Target, a bacterial large polyvalent protein-associated domain-containing protein (possibly a single domain of it): MLTFEKVLEVFGDYLQQDPLYEVITTSHGYTLMAWEPRRNDWYKARYMETPEILMDSLLDTYANFMEDQITDNERDLTEQETDEIKRQCDLLRAKCMSK

Starting binder, a nanobody: EVQLVESGGGLVQPGRSLTLSCAASGFNIKSFAMGWYRQAPGKQRELVAAISLVTENYIDSVRGRFTISRDNAKNSIYLQMNSLRPEDTALYYCARPDDIYDRDSDAEYWGQGTQVTVSS

Here is the predicted structure of the unmutated complex.
């Protein structure tokens, strides 16, 4: 069974590296926060209703993080780079789904 | 100039199928989340399904019946709608949301919409 704790464990190293996103605990559960460096402020907060939503959301932010690291936001990903990002995301998803 | 053009709507009987298409221009859909939204008369626009490079999302009422897909070579997304019900009647919009779980219907770019009517 997928849990919030398992998702946060699997994505822990990534979350320490990506300065644009944090997952915080509130009285209502977990919230994904997005940071805008140009404003020095948070610009979006989204309540994570389920561990599946958190996992999918972090897969998306991870994929965007990897694209930025690879392309420096200066070009599109190649097909090979796209496939590699998808493969890494598949591995992360599998880790979340394992015991 | 960013443009999103929907097509494929129509009048169908309950239980039948439709495929909606959305052709995008002015950007590559590969690098963005894309989504289908719908608005029934008198209701707020709601996300139906969204797709990114690595994830898909569906609202509960369409899960198992609708399938979102993308064709990066044609710069297009699709919504295969099976087992249509009268409550699926709505104007369907293609959009580029901020993320795959955009509950605020606050997408950056919208198409003009294509009408789907499910009626006996």
């Amino acid at each position: 069974m997928l849990t919030f704790e398992k998702v946060l464990e699997v994505f822990g190293d990534y979350l320490q590296q990506d300065p644009l996103y944090e997952v915080i605990t509130t009285s209502h559960g977990y919230t994904l926060m997005a940071w805008e460096p140009r404003r020095n402020d948070w610009y979006k907060a989204r309540y994570m209703e389920t561990p599946e939503i958190l996992m999918d959301s972090l897969l998306d932010t991870y994929a965007n993080f990897m694209e930025d690291q690879i392309t420096d936001n200066e070009r599109d990903l190649t097909e090979q780079e796209t496939d590699e990002i998808k493969r890494q995301c598949d591995l992360l998803r599998a880790k979340c789904m394992s015991k | 100039e960013v443009q999103l053009v929907e097509s494929g709507g129509g009048l169908v009987q309950p239980g039948r199928s439709l495929t909606l298409s959305c052709a995008a221009s002015g950007f590559n859909i590969k690098s963005f989340a894309m989504g289908w939204y719908r608005q029934a008369p008198g209701k707020q626009r709601e996300l139906v399904a969204a797709i990114s490079l690595v994830t898909e999302n569906y609202i509960d009422s369409v899960r198992g019946r609708f399938t979102i897909s993308r064709d990066n070579a044609k710069n297009s997304i699709y919504l295969q709608m099976n087992s249509l019900r009268p409550e699926d009647t709505a104007l369907y919009y293609c959009a580029r949301p901020d993320d795959i779980y955009d509950r605020d219907s606050d997408a950056e770019y919208w198409g003009q919409g294509t009408q789907v009517t499910v009626s006996s």

The site combined a helical surface of the target, acidic around Asp56 and Asp60 and extending to Thr82, Lys86 and Cys89, with a strand carrying the basic Lys44 and Arg46. The nanobody's CDR1 and CDR2 loops mainly met the helices, while CDR3 reached the strand. Numbering is sequential along each chain and follows no antibody scheme.

All structures and outcomes here are a computer model's view of the interface, and none was measured in a lab. Each mutant was built from and compared with the reference, the best design up to that point.

## S31Y+S52K

Predicted affinity fell sharply with S31Y+S52K. Binder Ser31 and Ser52 had hydrogen-bonded to target Glu67 and Asp60, respectively, and their larger replacements only rested against those acids. Tyr31 gained a bond to target Asp76, but binder Asn28 lost its own. Either swap may have crowded a spot suited to a small hydroxyl.

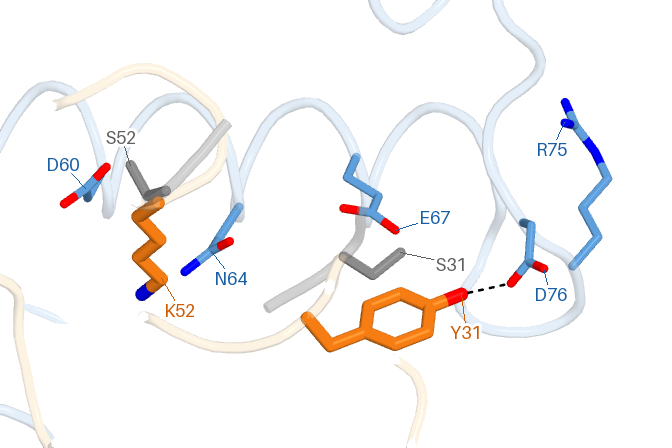
S31Y+S52K near target Asp60, Glu67 and Asp76, with old side chains gray, new ones orange and target residues blue. Only one of the repeated predictions is pictured each time, with dashes for its possible hydrogen bonds; the description keeps to bonds found in a majority of the models.

## R103W

R103W, in CDR3, was predicted to be deleterious. Binder Arg103 had formed a salt bridge with target Glu49, whereas the uncharged tryptophan found no lasting partner. Two CDR1 hydrogen bonds also disappeared.

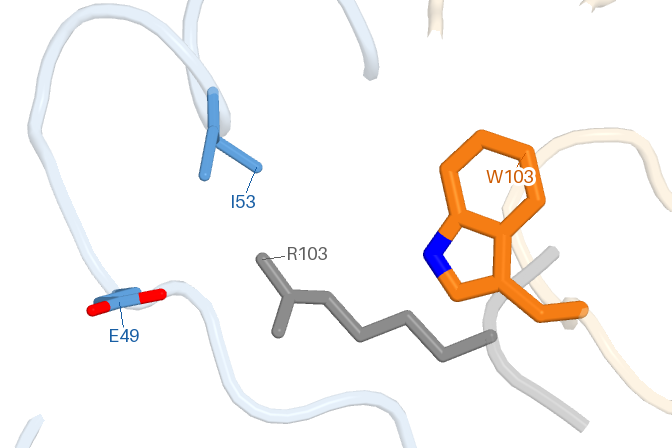
R103W beside target Glu49 and Ile53.

## A33I

A33I raised predicted affinity and became the reference. Binder Ala33, in CDR1, had made no stable contact, and isoleucine only grazed target Asp60. The larger side chain may have filled space or steadied the loop, but the contacts did not explain the gain.

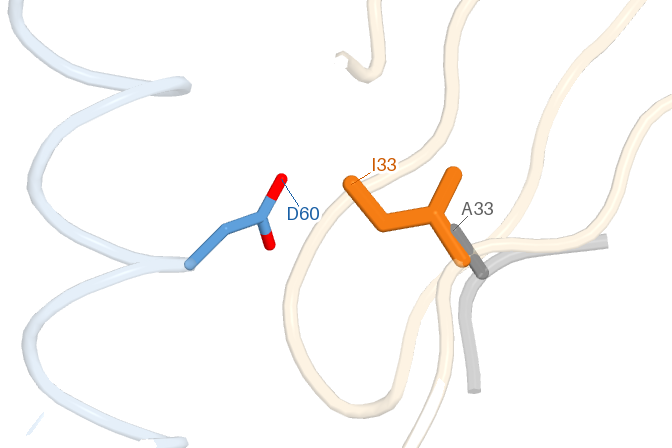
A33I next to target Asp60.

## D98T+I100L

The CDR3 pair D98T+I100L lowered predicted affinity. Binder Asp98's salt bridge with target Lys44 gave way to a backbone hydrogen bond. Leu100 pressed more closely on target Asp60 than isoleucine had, while binder Thr55 lost its bond to that acid. Neither swap could be blamed alone.

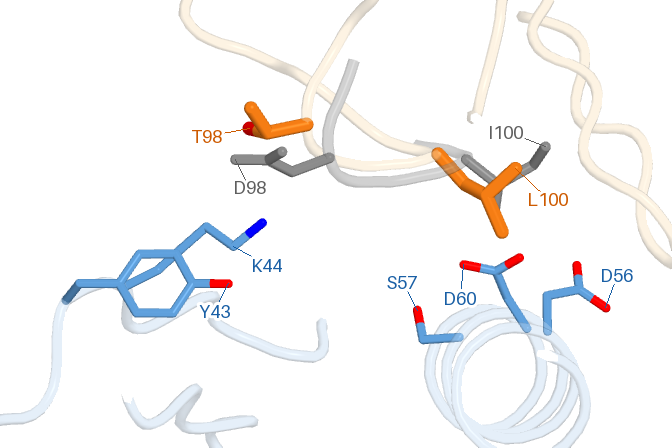
D98T+I100L with target Lys44, Asp56 and Asp60.

## D99E+D106P

D99E+D106P was predicted to be strongly deleterious. Binder Glu99 kept aspartate's charge but, one carbon longer, lay against target Lys44 and gave up the salt bridge to Arg46. Binder Asp106 had only brushed Lys44, and proline lost even that. Proline may also have constrained the CDR3 backbone.

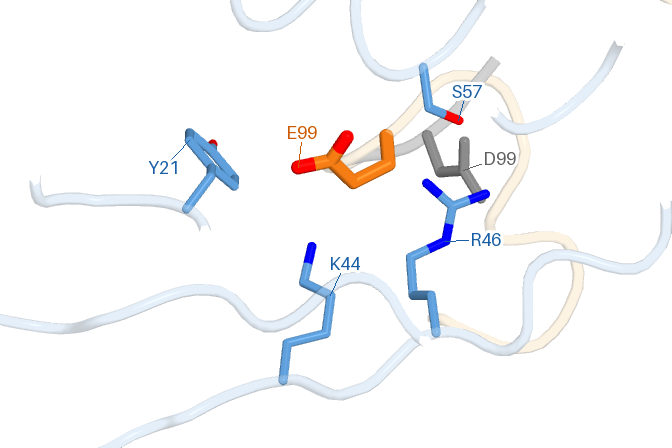
D99E near target Lys44 and Arg46.

## R103I

With R103I, predicted affinity dropped steeply. In the current reference, binder Arg103 hydrogen-bonded to the backbone of target Tyr47. Isoleucine's side chain, unable to do so, merely skimmed target Arg46. The nanobody shifted position, and its Asp98 lost the salt bridge to target Lys44.

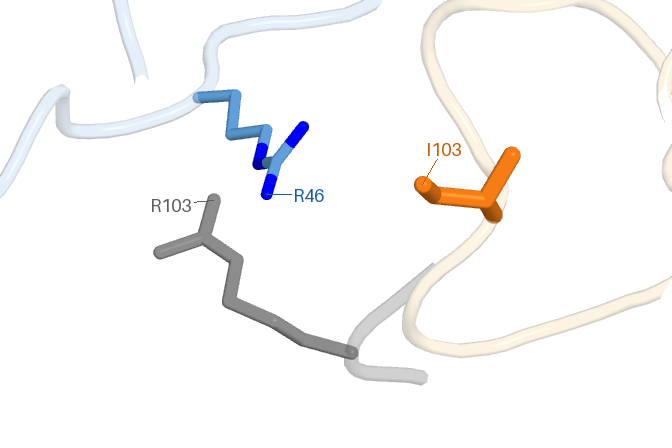
R103I near target Arg46, with the old binder overlaid on the new pose.

## R103G

R103G also reduced predicted affinity. Removing the side chain erased the bond to target Tyr47 and left other contacts unchanged. Aromatic, branched and tiny replacements had all fared worse, suggesting that arginine's long, charged reach mattered.

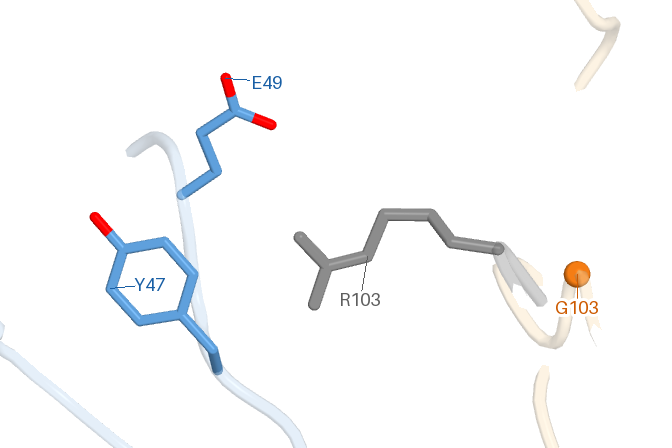
R103G beside target Tyr47 and Glu49.

## V54A

V54A, in CDR2, brought a large fall in predicted affinity. Binder Val54 had nestled among target Leu59, Ala63, Lys86 and Cys89. Alanine kept the backbone bond to target Arg93 but no longer reached Ala63 or Lys86, probably leaving a nonpolar pocket underfilled.

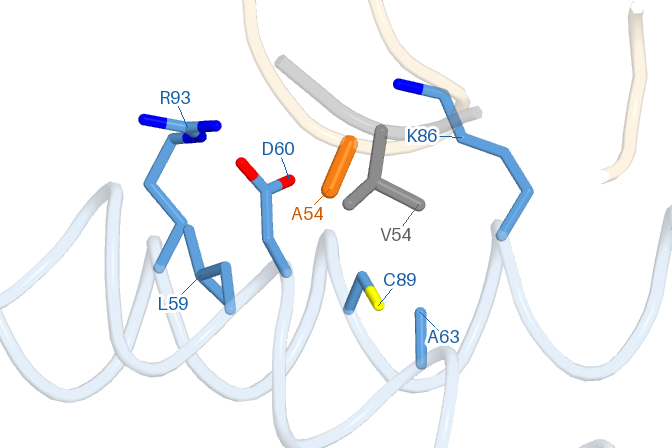
V54A among target Leu59, Ala63, Lys86 and Cys89.

## K30I+D99S

K30I+D99S was predicted to be beneficial, and both swaps joined A33I in the reference. Binder Ile30 stayed against target Thr82 without lysine's hydrogen bonds to it and to the Leu77 backbone. Binder Ser99 still touched target Arg46 but lacked the salt bridge. Meanwhile, binder Leu53 gained contact with target Ile85. Better packing may have outweighed the lost polar bonds, though each swap's share was unknown.

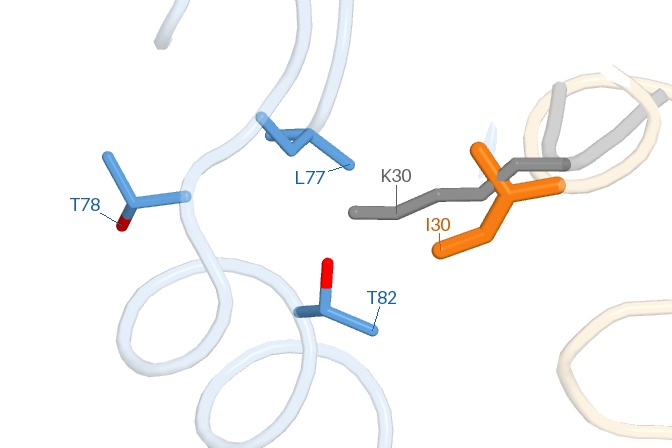
K30I near target Leu77 and Thr82.

## S99W

Predicted affinity rose with S99W, which was carried forward. Where serine had touched only target Arg46, tryptophan also lay against Met48 and hydrogen-bonded to Ser57. Its broad ring and NH donor seemed to suit this mixed surface, even though binder Asp98 lost its salt bridge to target Lys44.

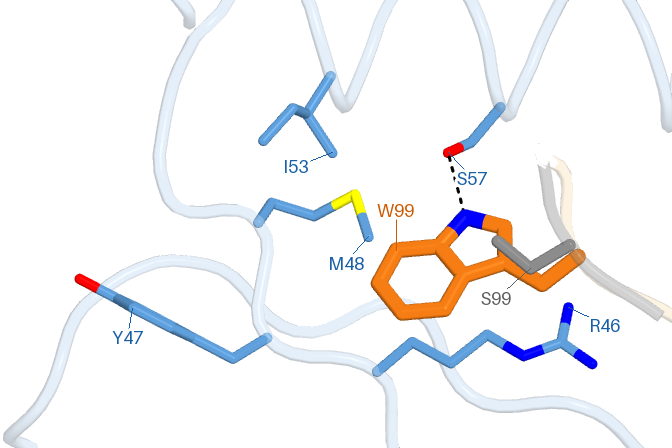
S99W with target Arg46, Met48 and Ser57.

## I30S+L53V

I30S+L53V sent predicted affinity far down. Binder Ser30 lost isoleucine's contact with target Thr82. Binder Leu53 had spanned target Thr82, Ile85 and Lys86, but valine reached only Lys86. Together, the smaller side chains probably covered too little of this helix.

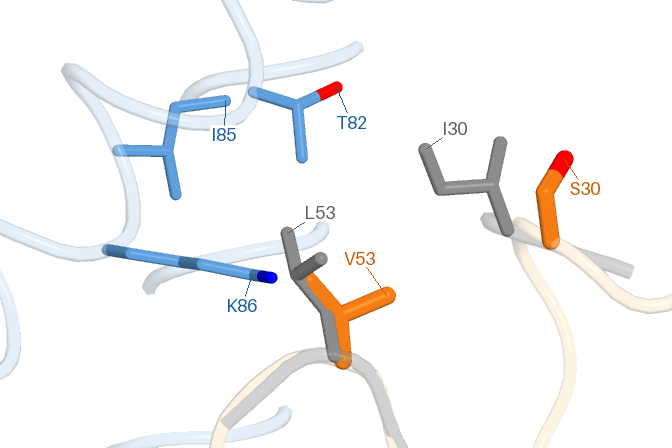
I30S+L53V facing target Thr82, Ile85 and Lys86.

## T55I

The CDR2 swap T55I was predicted to be deleterious. Isoleucine touched target Asp56, Leu59 and Asp60 as threonine had, but lacked the hydroxyl that bonded to Asp60, likely a poor trade beside two acids. Binder Ile30 also slipped off target Thr82.

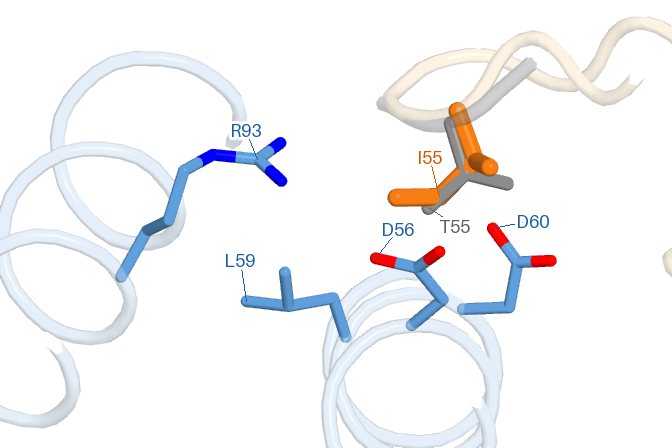
T55I against target Asp56, Leu59 and Asp60.

## W99Y

Predicted affinity fell with W99Y. Tyrosine remained against target Arg46 but lost tryptophan's contact with Met48 and its bond to Ser57. An aromatic ring alone was apparently not enough.

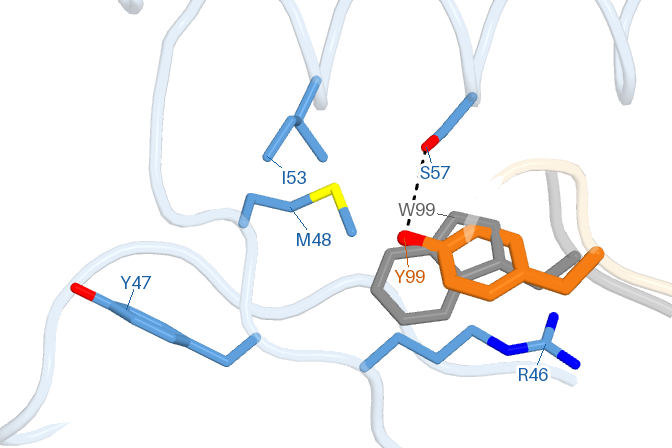
W99Y near target Arg46, Met48 and Ser57.

## I33K+D106Q

I33K+D106Q was predicted to be highly deleterious. Binder Lys33 turned a light touch on target Asp60 into a salt bridge, while Gln106 gave up the one that Asp106 made with target Lys44 in this reference. Binder Trp99 lost target Met48 and Ser57, and binder Tyr101 lost its bond to target Asp56. The disturbance to CDR3 plausibly outweighed the new contacts.

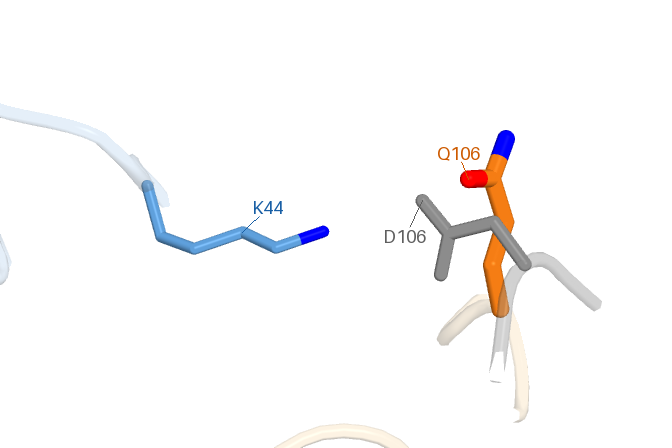
D106Q beside target Lys44.

## W99N

W99N lowered predicted affinity. Asparagine preserved both the contact with target Arg46 and the bond to Ser57, but missed Met48. Tyrosine had missed it too, suggesting that tryptophan's reach to the methionine was part of its advantage.

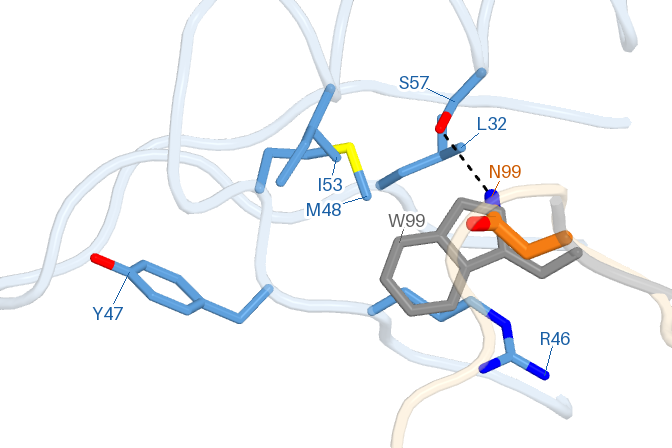
W99N with target Arg46, Met48 and Ser57.

## W99E+Y101L

For W99E+Y101L, predicted affinity fell. Binder Glu99 exchanged all of tryptophan's contacts for a hydrogen bond to target Tyr43. Binder Tyr101 had leaned on target Ile53 and bonded to Asp56, whereas leucine made only a backbone bond to Arg46. The nanobody also moved, perhaps because both rings had helped seat CDR3.

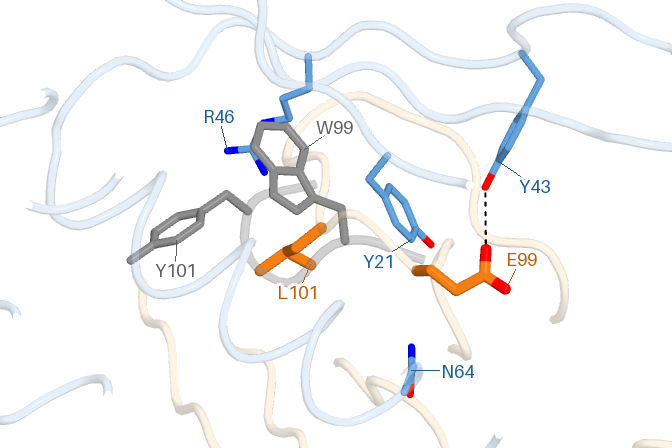
W99E+Y101L near target Tyr43 and Arg46, with the old binder overlaid on the new pose.

## What the predictions favored

The best design carried K30I+A33I+D99W: EVQLVESGGGLVQPGRSLTLSCAASGFNIISFIMGWYRQAPGKQRELVAAISLVTENYIDSVRGRFTISRDNAKNSIYLQMNSLRPEDTALYYCARPDWIYDRDSDAEYWGQGTQVTVSS

Its predicted affinity was far above that of the start, and its interface was modelled with confidence.

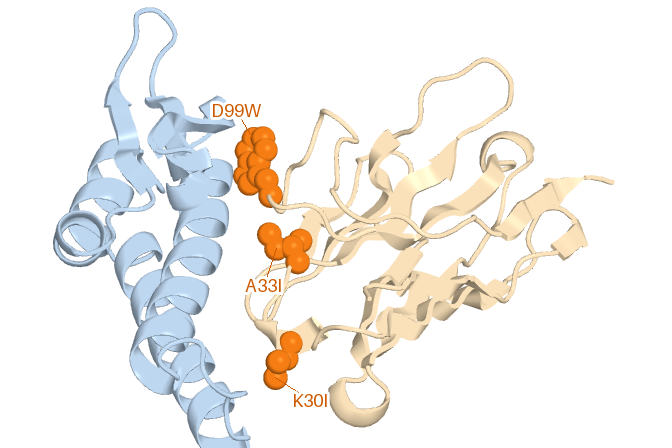
The final complex, with the target pale blue, the binder pale orange and the K30I+A33I+D99W side chains as orange spheres.

Along the target's helices, the predictions favored nonpolar side chains large enough to cover the surface: binder Ile30 and Leu53 around target Thr82, and Val54 among target Leu59, Lys86 and Cys89. The acids appeared to suit small hydroxyls, with binder Ser31 bonding to target Glu67, and Ser52 and Thr55 to target Asp60. Isoleucine was preferred to alanine at binder position 33, despite little contact.

In CDR3, the predictions favored Trp99 spanning target Arg46, Met48 and Ser57, and Tyr101 against target Ile53 and Asp56. Binder Asp98 paired with target Arg46, and binder Asp104 and Asp106 with target Lys44.

The single swaps argued against shrinking binder Val54, removing Thr55's hydroxyl, or replacing Trp99 or Arg103. Less specifically, the paired swaps warned against bulk at binder positions 31 and 52, smaller residues at 30 and 53, and giving up Asp98, Tyr101 or Asp106.